Researcher: The target is a START domain-containing protein from Onchocercidae: MIKLTEKKKQRNRKRNIDASNDTNNYHHSKYQNETDISSRSSAQIIHSAKSSNFKRPQVTPPTLSESTKWRYIGVCTKYEAEIIVHHLTEFRFYHQWDPSVNLNDIHYLPLTVVYRSSAGDHFHWLVRTMGEIIKNKDTKRKEYKIRSYYIEHSGPSLPTLNELIKCYENRTYNRYGHVDVFRLQ

The starting design is a 68-residue minibinder: SLKEAISILKNDYGFNEDEIREVLSSFLNEFGLPYFSSPEAPEVSDDGSVDFTKALEKVVKKFLKKKQ

Structure prediction before any mutation:
Amino acid sequence: MIKLTEKKKQRNRKRNIDASNDTNNYHHSKYQNETDISSRSSAQIIHSAKSSNFKRPQVTPPTLSESTKWRYIGVCTKYEAEIIVHHLTEFRFYHQWDPSVNLNDIHYLPLTVVYRSSAGDHFHWLVRTMGEIIKNKDTKRKEYKIRSYYIEHSGPSLPTLNELIKCYENRTYNRYGHVDVFRLQ
Amino acid sequence: SLKEAISILKNDYGFNEDEIREVLSSFLNEFGLPYFSSPEAPEVSDDGSVDFTKALEKVVKKFLKKKQ
């Protein structure tokens, strides 16, 4: 559940993160998706779907670095992600699927980092963002503009996911003879 | 919106949960990892900056082609 934020919370970005149940809390679950395209024949929906978002029209995929592409696992459960991360100090990321939630109740898929520490334990953290809601005068729509990505509360915060990942590829924290990429505990 | 995407995949294409996850993985990998995932975004239900349904259709076509 998005505990963190609606509009105003863009101003209070750091504090909302601290409030967290870091876990996906679908339990409170009145999902508020308002628009479900009514089902019709598959072919029509594929063809006639709102192809005309000419106001912000570029379906331009973000350019992912090769490292980012390699580290992304896909949509999987927490435990599937752990199985994929074999090597000590390896980190990957995925969109977390909660198999206990009914398909009709899924509202979002948290972008999550899975990390296997030097001690062999698995850790999962949300990839978080800071940003602001901007009102487009022409479309009257509110858009969320991401200004930065971060994982650790006091760690790097960078404008793109590629940059954030590159930053972590070379980080080390030495603690009691254990060298890890993330600060543990 | 994610709920809309799941409804299309489930109801219009008849995909099961595993197929839905695979299509969503491909979609997110191709069109942007931040989609559906920002806890600070109010809803991400409005993906107007990407032609959401056309992008989804493209991914579904690739998926069906691979299933052969």

Where does it sit?

Modeller: Binder helix 1 rests against target L103 and I106 through L109. Helix 2 crosses target Y72, V75, H95 and W97, and the following loop forms backbone hydrogen bonds with target H95 and L109. Helix 3 reaches target I133 and Y144. These structures and all the binding effects are computed, not measured, and may be mistaken.

Researcher: The first round is Y13T+T53D, at binder positions with no steady target contact. How would you characterise the effect?

Modeller: Unfavourable: predicted binding suffers, so the starting design remains the working design. The variant has no reliable pose. Contacts don't explain this, though either mutation might unsettle the binder's own helices.

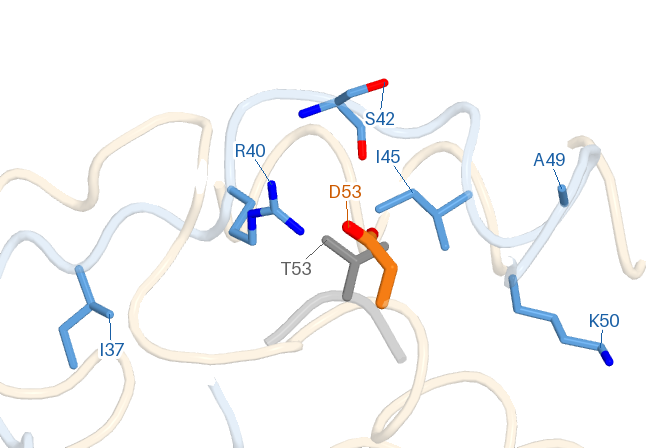
T53D near target I37, R40 and S42, with the old side chain gray, the new one orange and target residues blue. Only one of the repeated predictions is pictured each time, with dashes for its possible hydrogen bonds; the text follows the consensus of the predictions, so the two can differ.

Researcher: In D12F+F36Y+E40D, binder D12 has no steady contact, F36 bonds backbone to backbone with target L109, and E40 lies against target Y144. The claim is better predicted binding. Do you agree?

Modeller: I disagree; it's about equal and isn't kept. The pose shifts, losing the backbone bond and that Y144 contact. Binder F31 meets target P61, which may compensate.

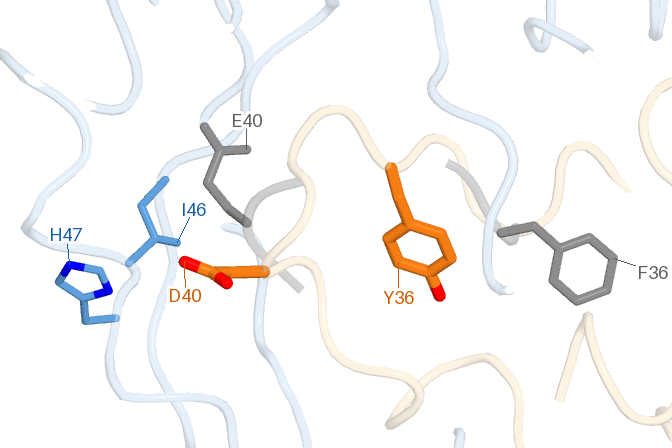
E40D and F36Y with target I46 and H47, the old binder overlaid on the new pose.

Researcher: Would you expect Y13L+F36Y to help? It replaces the noncontacting Y13 and again the F36 that bonds to target L109.

Modeller: No, predicted engagement seems unaffected, so the working design stands. Y36 only grazes target Y108, L109 and I146. Both variants with this tyrosine shift and lose the backbone bond, suggesting that the added hydroxyl alters how the loop sits.

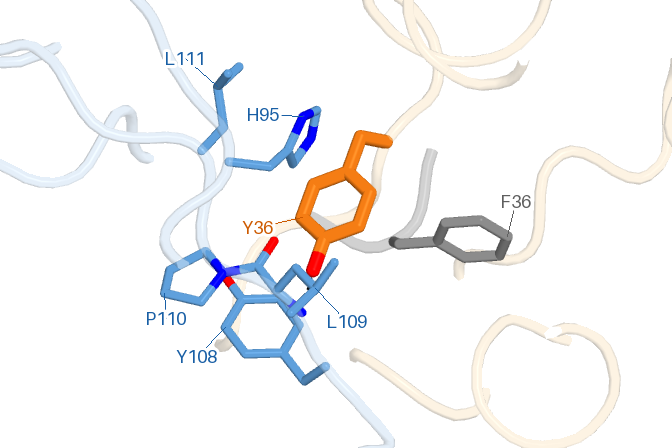
F36Y with target H95 and Y108 through L111, the old binder overlaid on the new pose.

Researcher: Gain, loss or no change from E4Q+Y13L, where neither original residue steadily touches the target?

Modeller: No change is predicted, and neither is kept. The pose shifts, but both positions stay clear of the interface, which probably explains the tolerance.

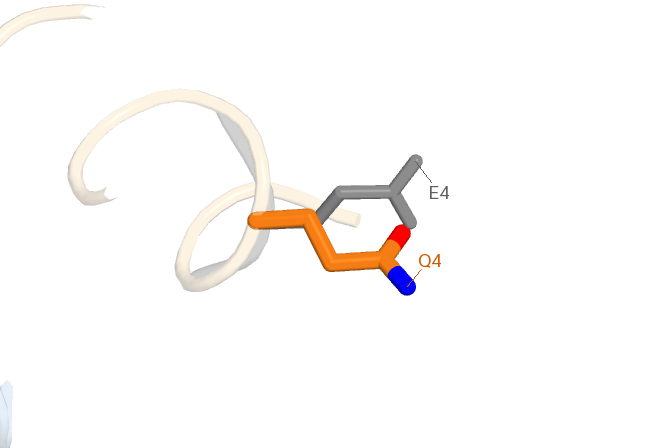
E4Q, the old binder overlaid on the new pose, with no target residue close enough to draw.

Researcher: Characterise K3R+A41E. Binder K3 brushes target N104 and I106, and A41 sits against target Y144.

Modeller: Neutral: modelled binding is essentially unaltered, so we keep neither. R3 settles against target H107 while E41 loses Y144, possibly trading one peripheral contact for another.

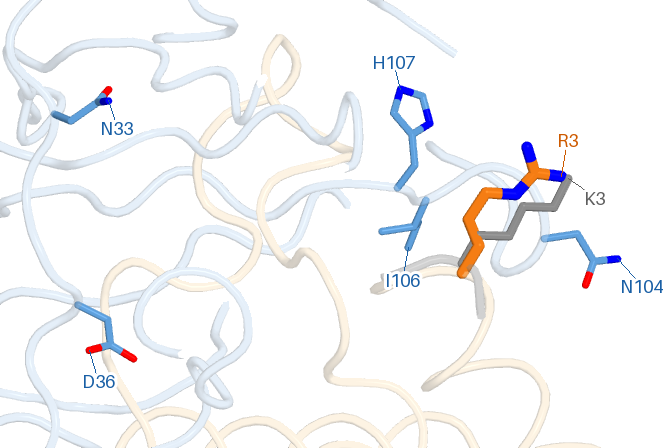
K3R near target N104, I106 and H107.

Researcher: Y13L+L24K+E40Y changes noncontacting Y13, the L24 that skims target V75, W97 and L109, and the E40 against target Y144. Would you agree that it's a better predicted binder?

Modeller: No; it's predicted to bind far worse, has no dependable pose and is discarded. Y13L is tolerated in earlier rounds. I suspect L24K, which brings a charge to a hydrophobic patch, but the bulky E40Y could contribute.

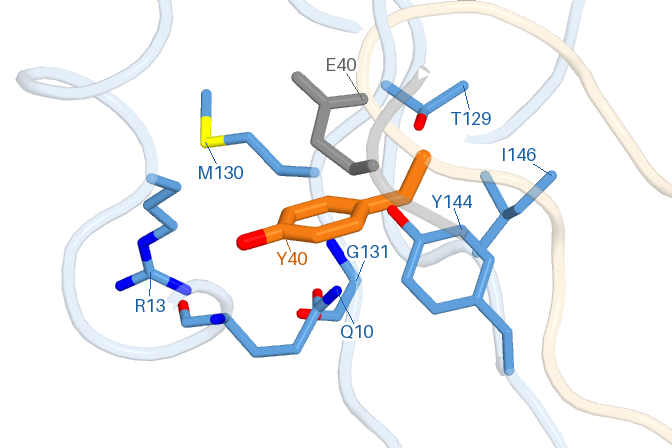
E40Y near target T129, Y144 and I146, the variant overlaid on the earlier pose.

Researcher: Should F31I+L33M help? Binder F31 grazes target P62, while L33 nestles among target L64, Y72, H95 and L161.

Modeller: No, engagement looks unaffected in the prediction, and the working design stays. I31 lightly touches target V59 through P62. M33 retains only the Y72 packing and the backbone bond to H95, perhaps enough to anchor the loop.

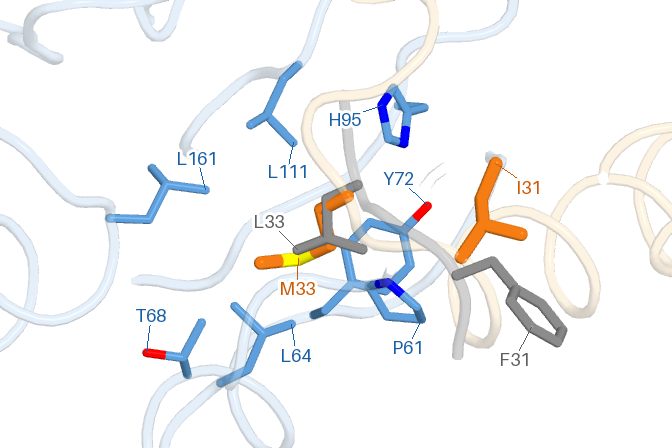
L33M and F31I with target P61, L64, Y72, H95 and L161.

Researcher: Is E30D+D51S a gain, a loss or no change? Binder E30 brushes target P61 and P62; D51 has no steady partner.

Modeller: No predicted change, so it's set aside. The pose differs, but D30 still grazes target P61 and S51 has no partner. Neither position seems to contribute much here.

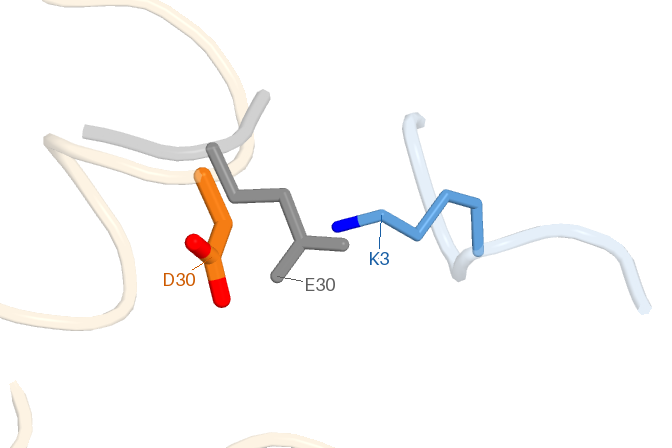
E30D near target K3.

Researcher: What is the effect of Y13R+S38L+E40I? Binder Y13 has no steady contact, S38 skims target T129, and E40 rests on target Y144.

Modeller: Neutral: computed binding is about the same, and nothing carries forward. L38 meets target Y144 and I146, and I40 meets I133, E143 and Y144. Binder A41 and E43 also gain backbone bonds to target Y144. Hydrophobic side chains plausibly suit this surface, yet the extra contacts bring no predicted advantage.

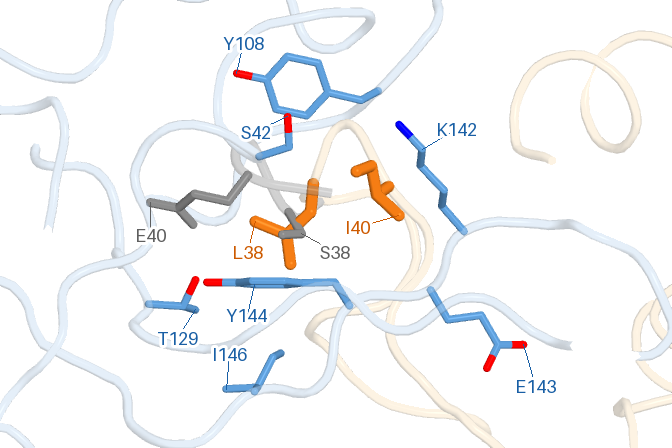
E40I and S38L with target T129, Y144 and I146, the old binder overlaid on the new pose.

Researcher: Binder R21 lies against target V75 and W97 and forms a salt bridge with target E80; D46 and D51 lack steady contacts. Suppose I claim R21H+D46E+D51H improves predicted binding?

Modeller: I disagree; it's modelled as worse and is dropped. In a different pose, H21 keeps V75 and W97 but loses the salt bridge. Histidine is shorter and mostly uncharged, a likely cause, although the other mutations aren't excluded.

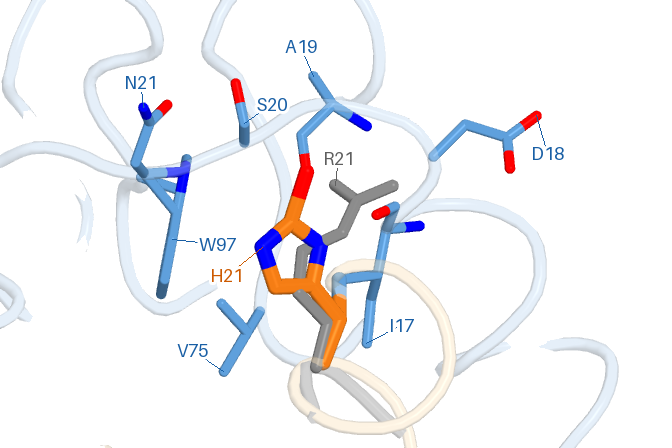
R21H with target V75 and W97, the old binder overlaid on the new pose.

Researcher: Would I20K+S25A help? Binder I20 brushes target W97 and L103; S25 sits on target G74 and hydrogen-bonds to V75's backbone.

Modeller: No, it should hinder engagement severely, and it's rejected. No convincing pose emerges. Lysine puts a charge beside hydrophobic residues, and alanine removes a hydrogen-bonding hydroxyl. Either could be responsible.

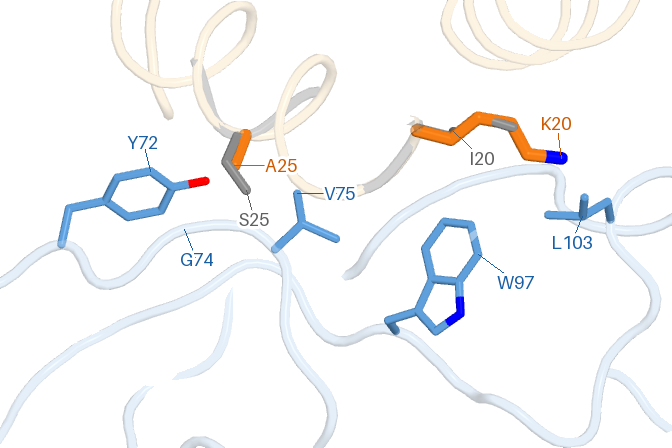
S25A and I20K with target G74, V75, W97 and L103, the variant overlaid on the earlier pose.

Researcher: Gain, loss or no change from R21E+F36V+A41M? Binder R21 pairs with target E80, F36 bonds to target L109, and A41 touches target Y144.

Modeller: A large predicted loss, with no trustworthy pose, so the working design stands. Glutamate at 21 would probably repel target E80, though the other two mutations may share the blame.

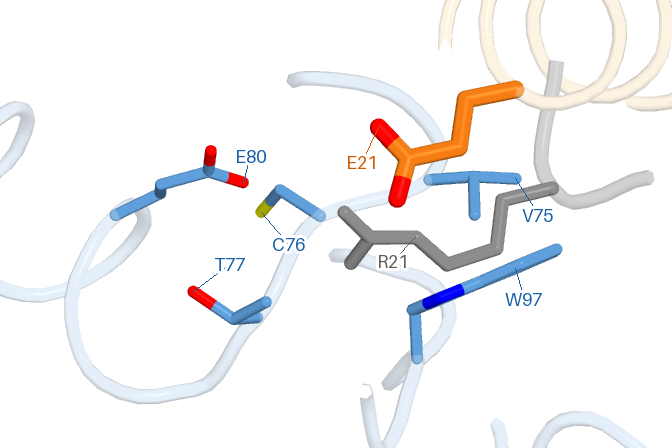
R21E near target V75, E80 and W97.

Researcher: How would you characterise R21K+P34S? It changes the arginine contacting target V75, W97 and E80, and the loop proline resting on target Y149.

Modeller: Favourable: predicted binding improves, and this becomes the working design. The pose shifts, with K21 keeping the packing and salt bridge and S34 only grazing target I146 and Y149. Lysine preserves the long, positive side chain that histidine and glutamate lack. Serine may relax the loop, but neither mutation can be credited alone.

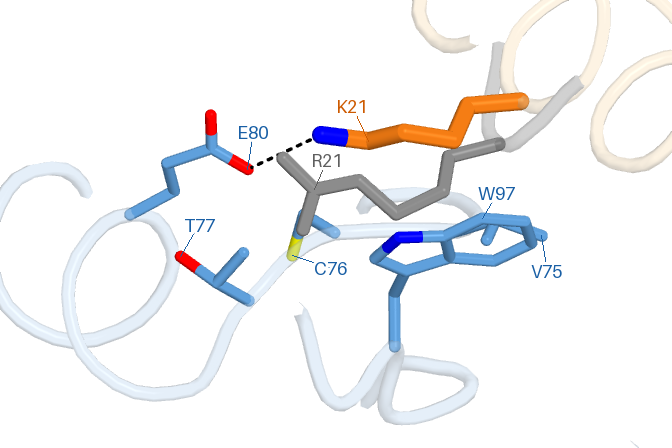
R21K near target V75, E80 and W97.

Researcher: In this design, binder I20 lies against target W97, P42 against target I133 and K142, and V44 has no steady contact. The claim is that I20L+P42A+V44A has better predicted binding. Agreed?

Modeller: Agreed, it's predicted to bind better and becomes the working design. L20 reaches both target W97 and L103. A42 only brushes target H107 and Y108, while A44 fits against target K142, E143 and Y144. Binder S37 gains a backbone bond to target L111, E40 meets Y144 and E43 meets I133, though binder L2 loses H107. Leucine may fill its patch better, and the alanines may let helix 3 resettle; their contributions can't be separated.

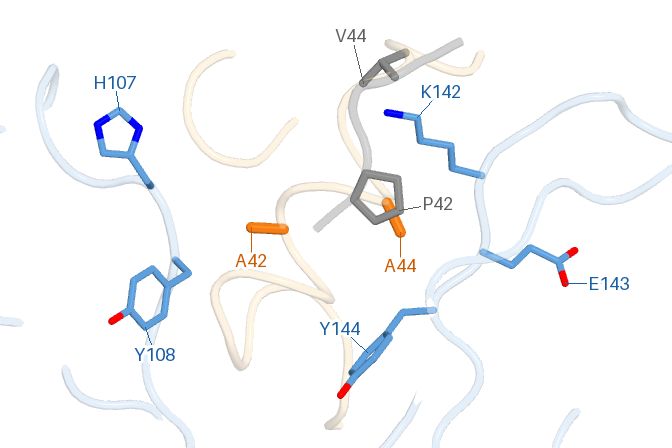
V44A and P42A with target H107, Y108 and K142 through Y144, the old binder overlaid on the new pose.

Researcher: Do you expect L28F+S38T to help? Binder L28 rests on target H95, and S38 skims target Y108, T129 and Y144.

Modeller: No, it should hinder engagement, so it isn't kept. F28 spreads across target Y72, V75, H95 and L109, while T38's contacts remain light. Despite gains elsewhere, the bond from binder S37 to target L111 and the contact from binder E43 to target I133 disappear. The larger ring may displace the loop.

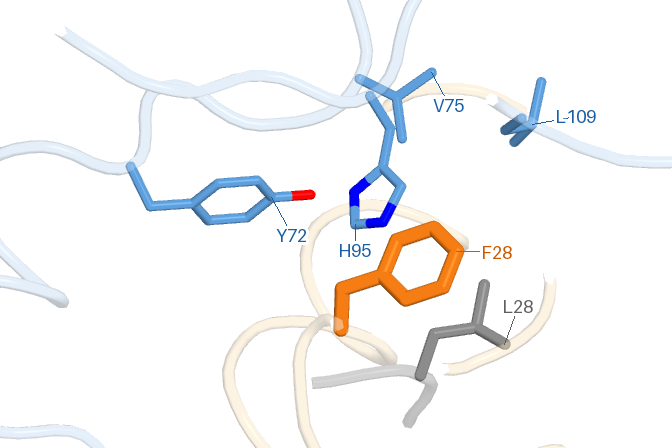
L28F among target Y72, V75, H95 and L109.

Researcher: Gain, loss or no change from K3R+F31G+K67N? Binder K3 grazes target N104 and I106; F31 and K67 have no steady contacts.

Modeller: A predicted loss, so the working design stays. Binder R3 and L2 meet target H107, and G31 brushes target P61. These contacts don't explain the loss. K3R appears in an earlier neutral variant, so glycine destabilising helix 2 is one possibility.

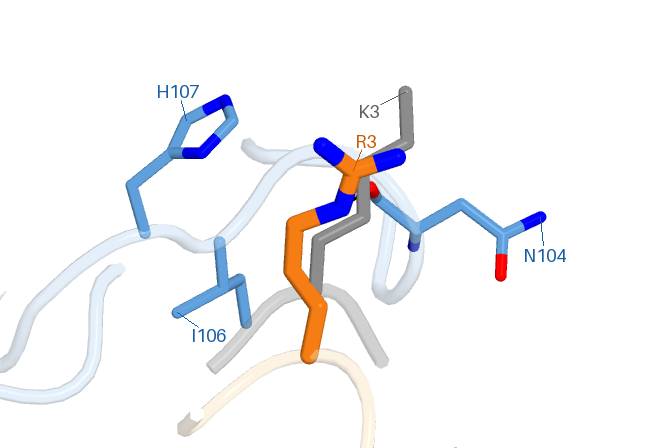
K3R near target N104, I106 and H107.

Researcher: Characterise L28F+S38T+V50E. It again changes the L28 on target H95 and the lightly touching S38, along with noncontacting V50.

Modeller: Unfavourable: modelled binding suffers, and it's dropped. F28 makes the same broad contacts, and E50 only grazes target R141. This time the bond to target L111 survives, so its loss can't explain both results. The shared pair seems the likely problem, but L28F and S38T never appear separately.

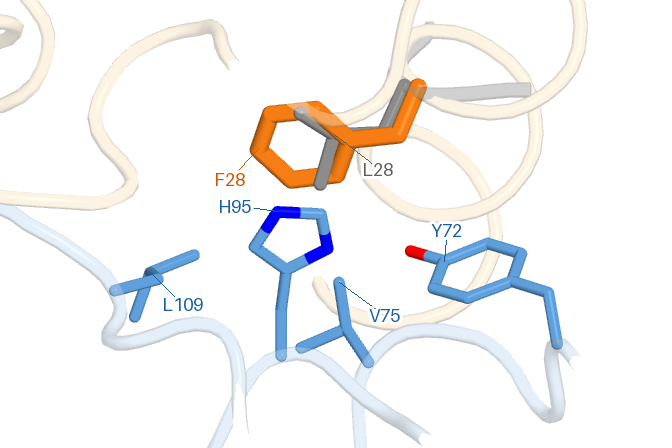
L28F with target Y72, V75, H95 and L109, the old binder overlaid on the new pose.

Researcher: Which design is best overall?

Modeller: The one carrying I20L+R21K+P34S+P42A+V44A, with a confidently modelled interface and far better predicted binding than the start: SLKEAISILKNDYGFNEDELKEVLSSFLNEFGLSYFSSPEAAEASDDGSVDFTKALEKVVKKFLKKKQ

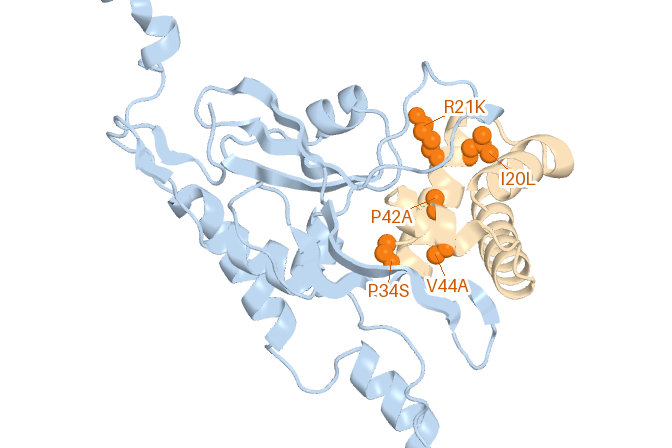
The final complex, with the target pale blue, the binder pale orange and side chains that differ from the start as orange spheres.

Researcher: What does this target want from a binder?

Modeller: The predictions favor hydrophobic side chains at binder 2, 6, 20 and 24, facing target W97, L103, I106 and L109. Position 21 suits a long, positive side chain that crosses target V75 and W97 to reach E80. The best design keeps binder E17 and S25 hydrogen-bonded to target W97 and V75, and leucines at 28 and 33 against target H95.

Its loop bonds through the backbone at 33, 36 and 37 to target H95, L109 and L111. Small residues at binder 42 and 44 accompany helix 3 settling against target K142 through Y144, while binder E43 and D51 pair with target K142 and R141.

With the caution that mutations come in groups, the predictions argue against lysine at 20 or 24, losing the positive charge at 21 or the hydroxyl at 25, glycine at 31, and L28F+S38T. More contacts alone don't ensure better predicted binding.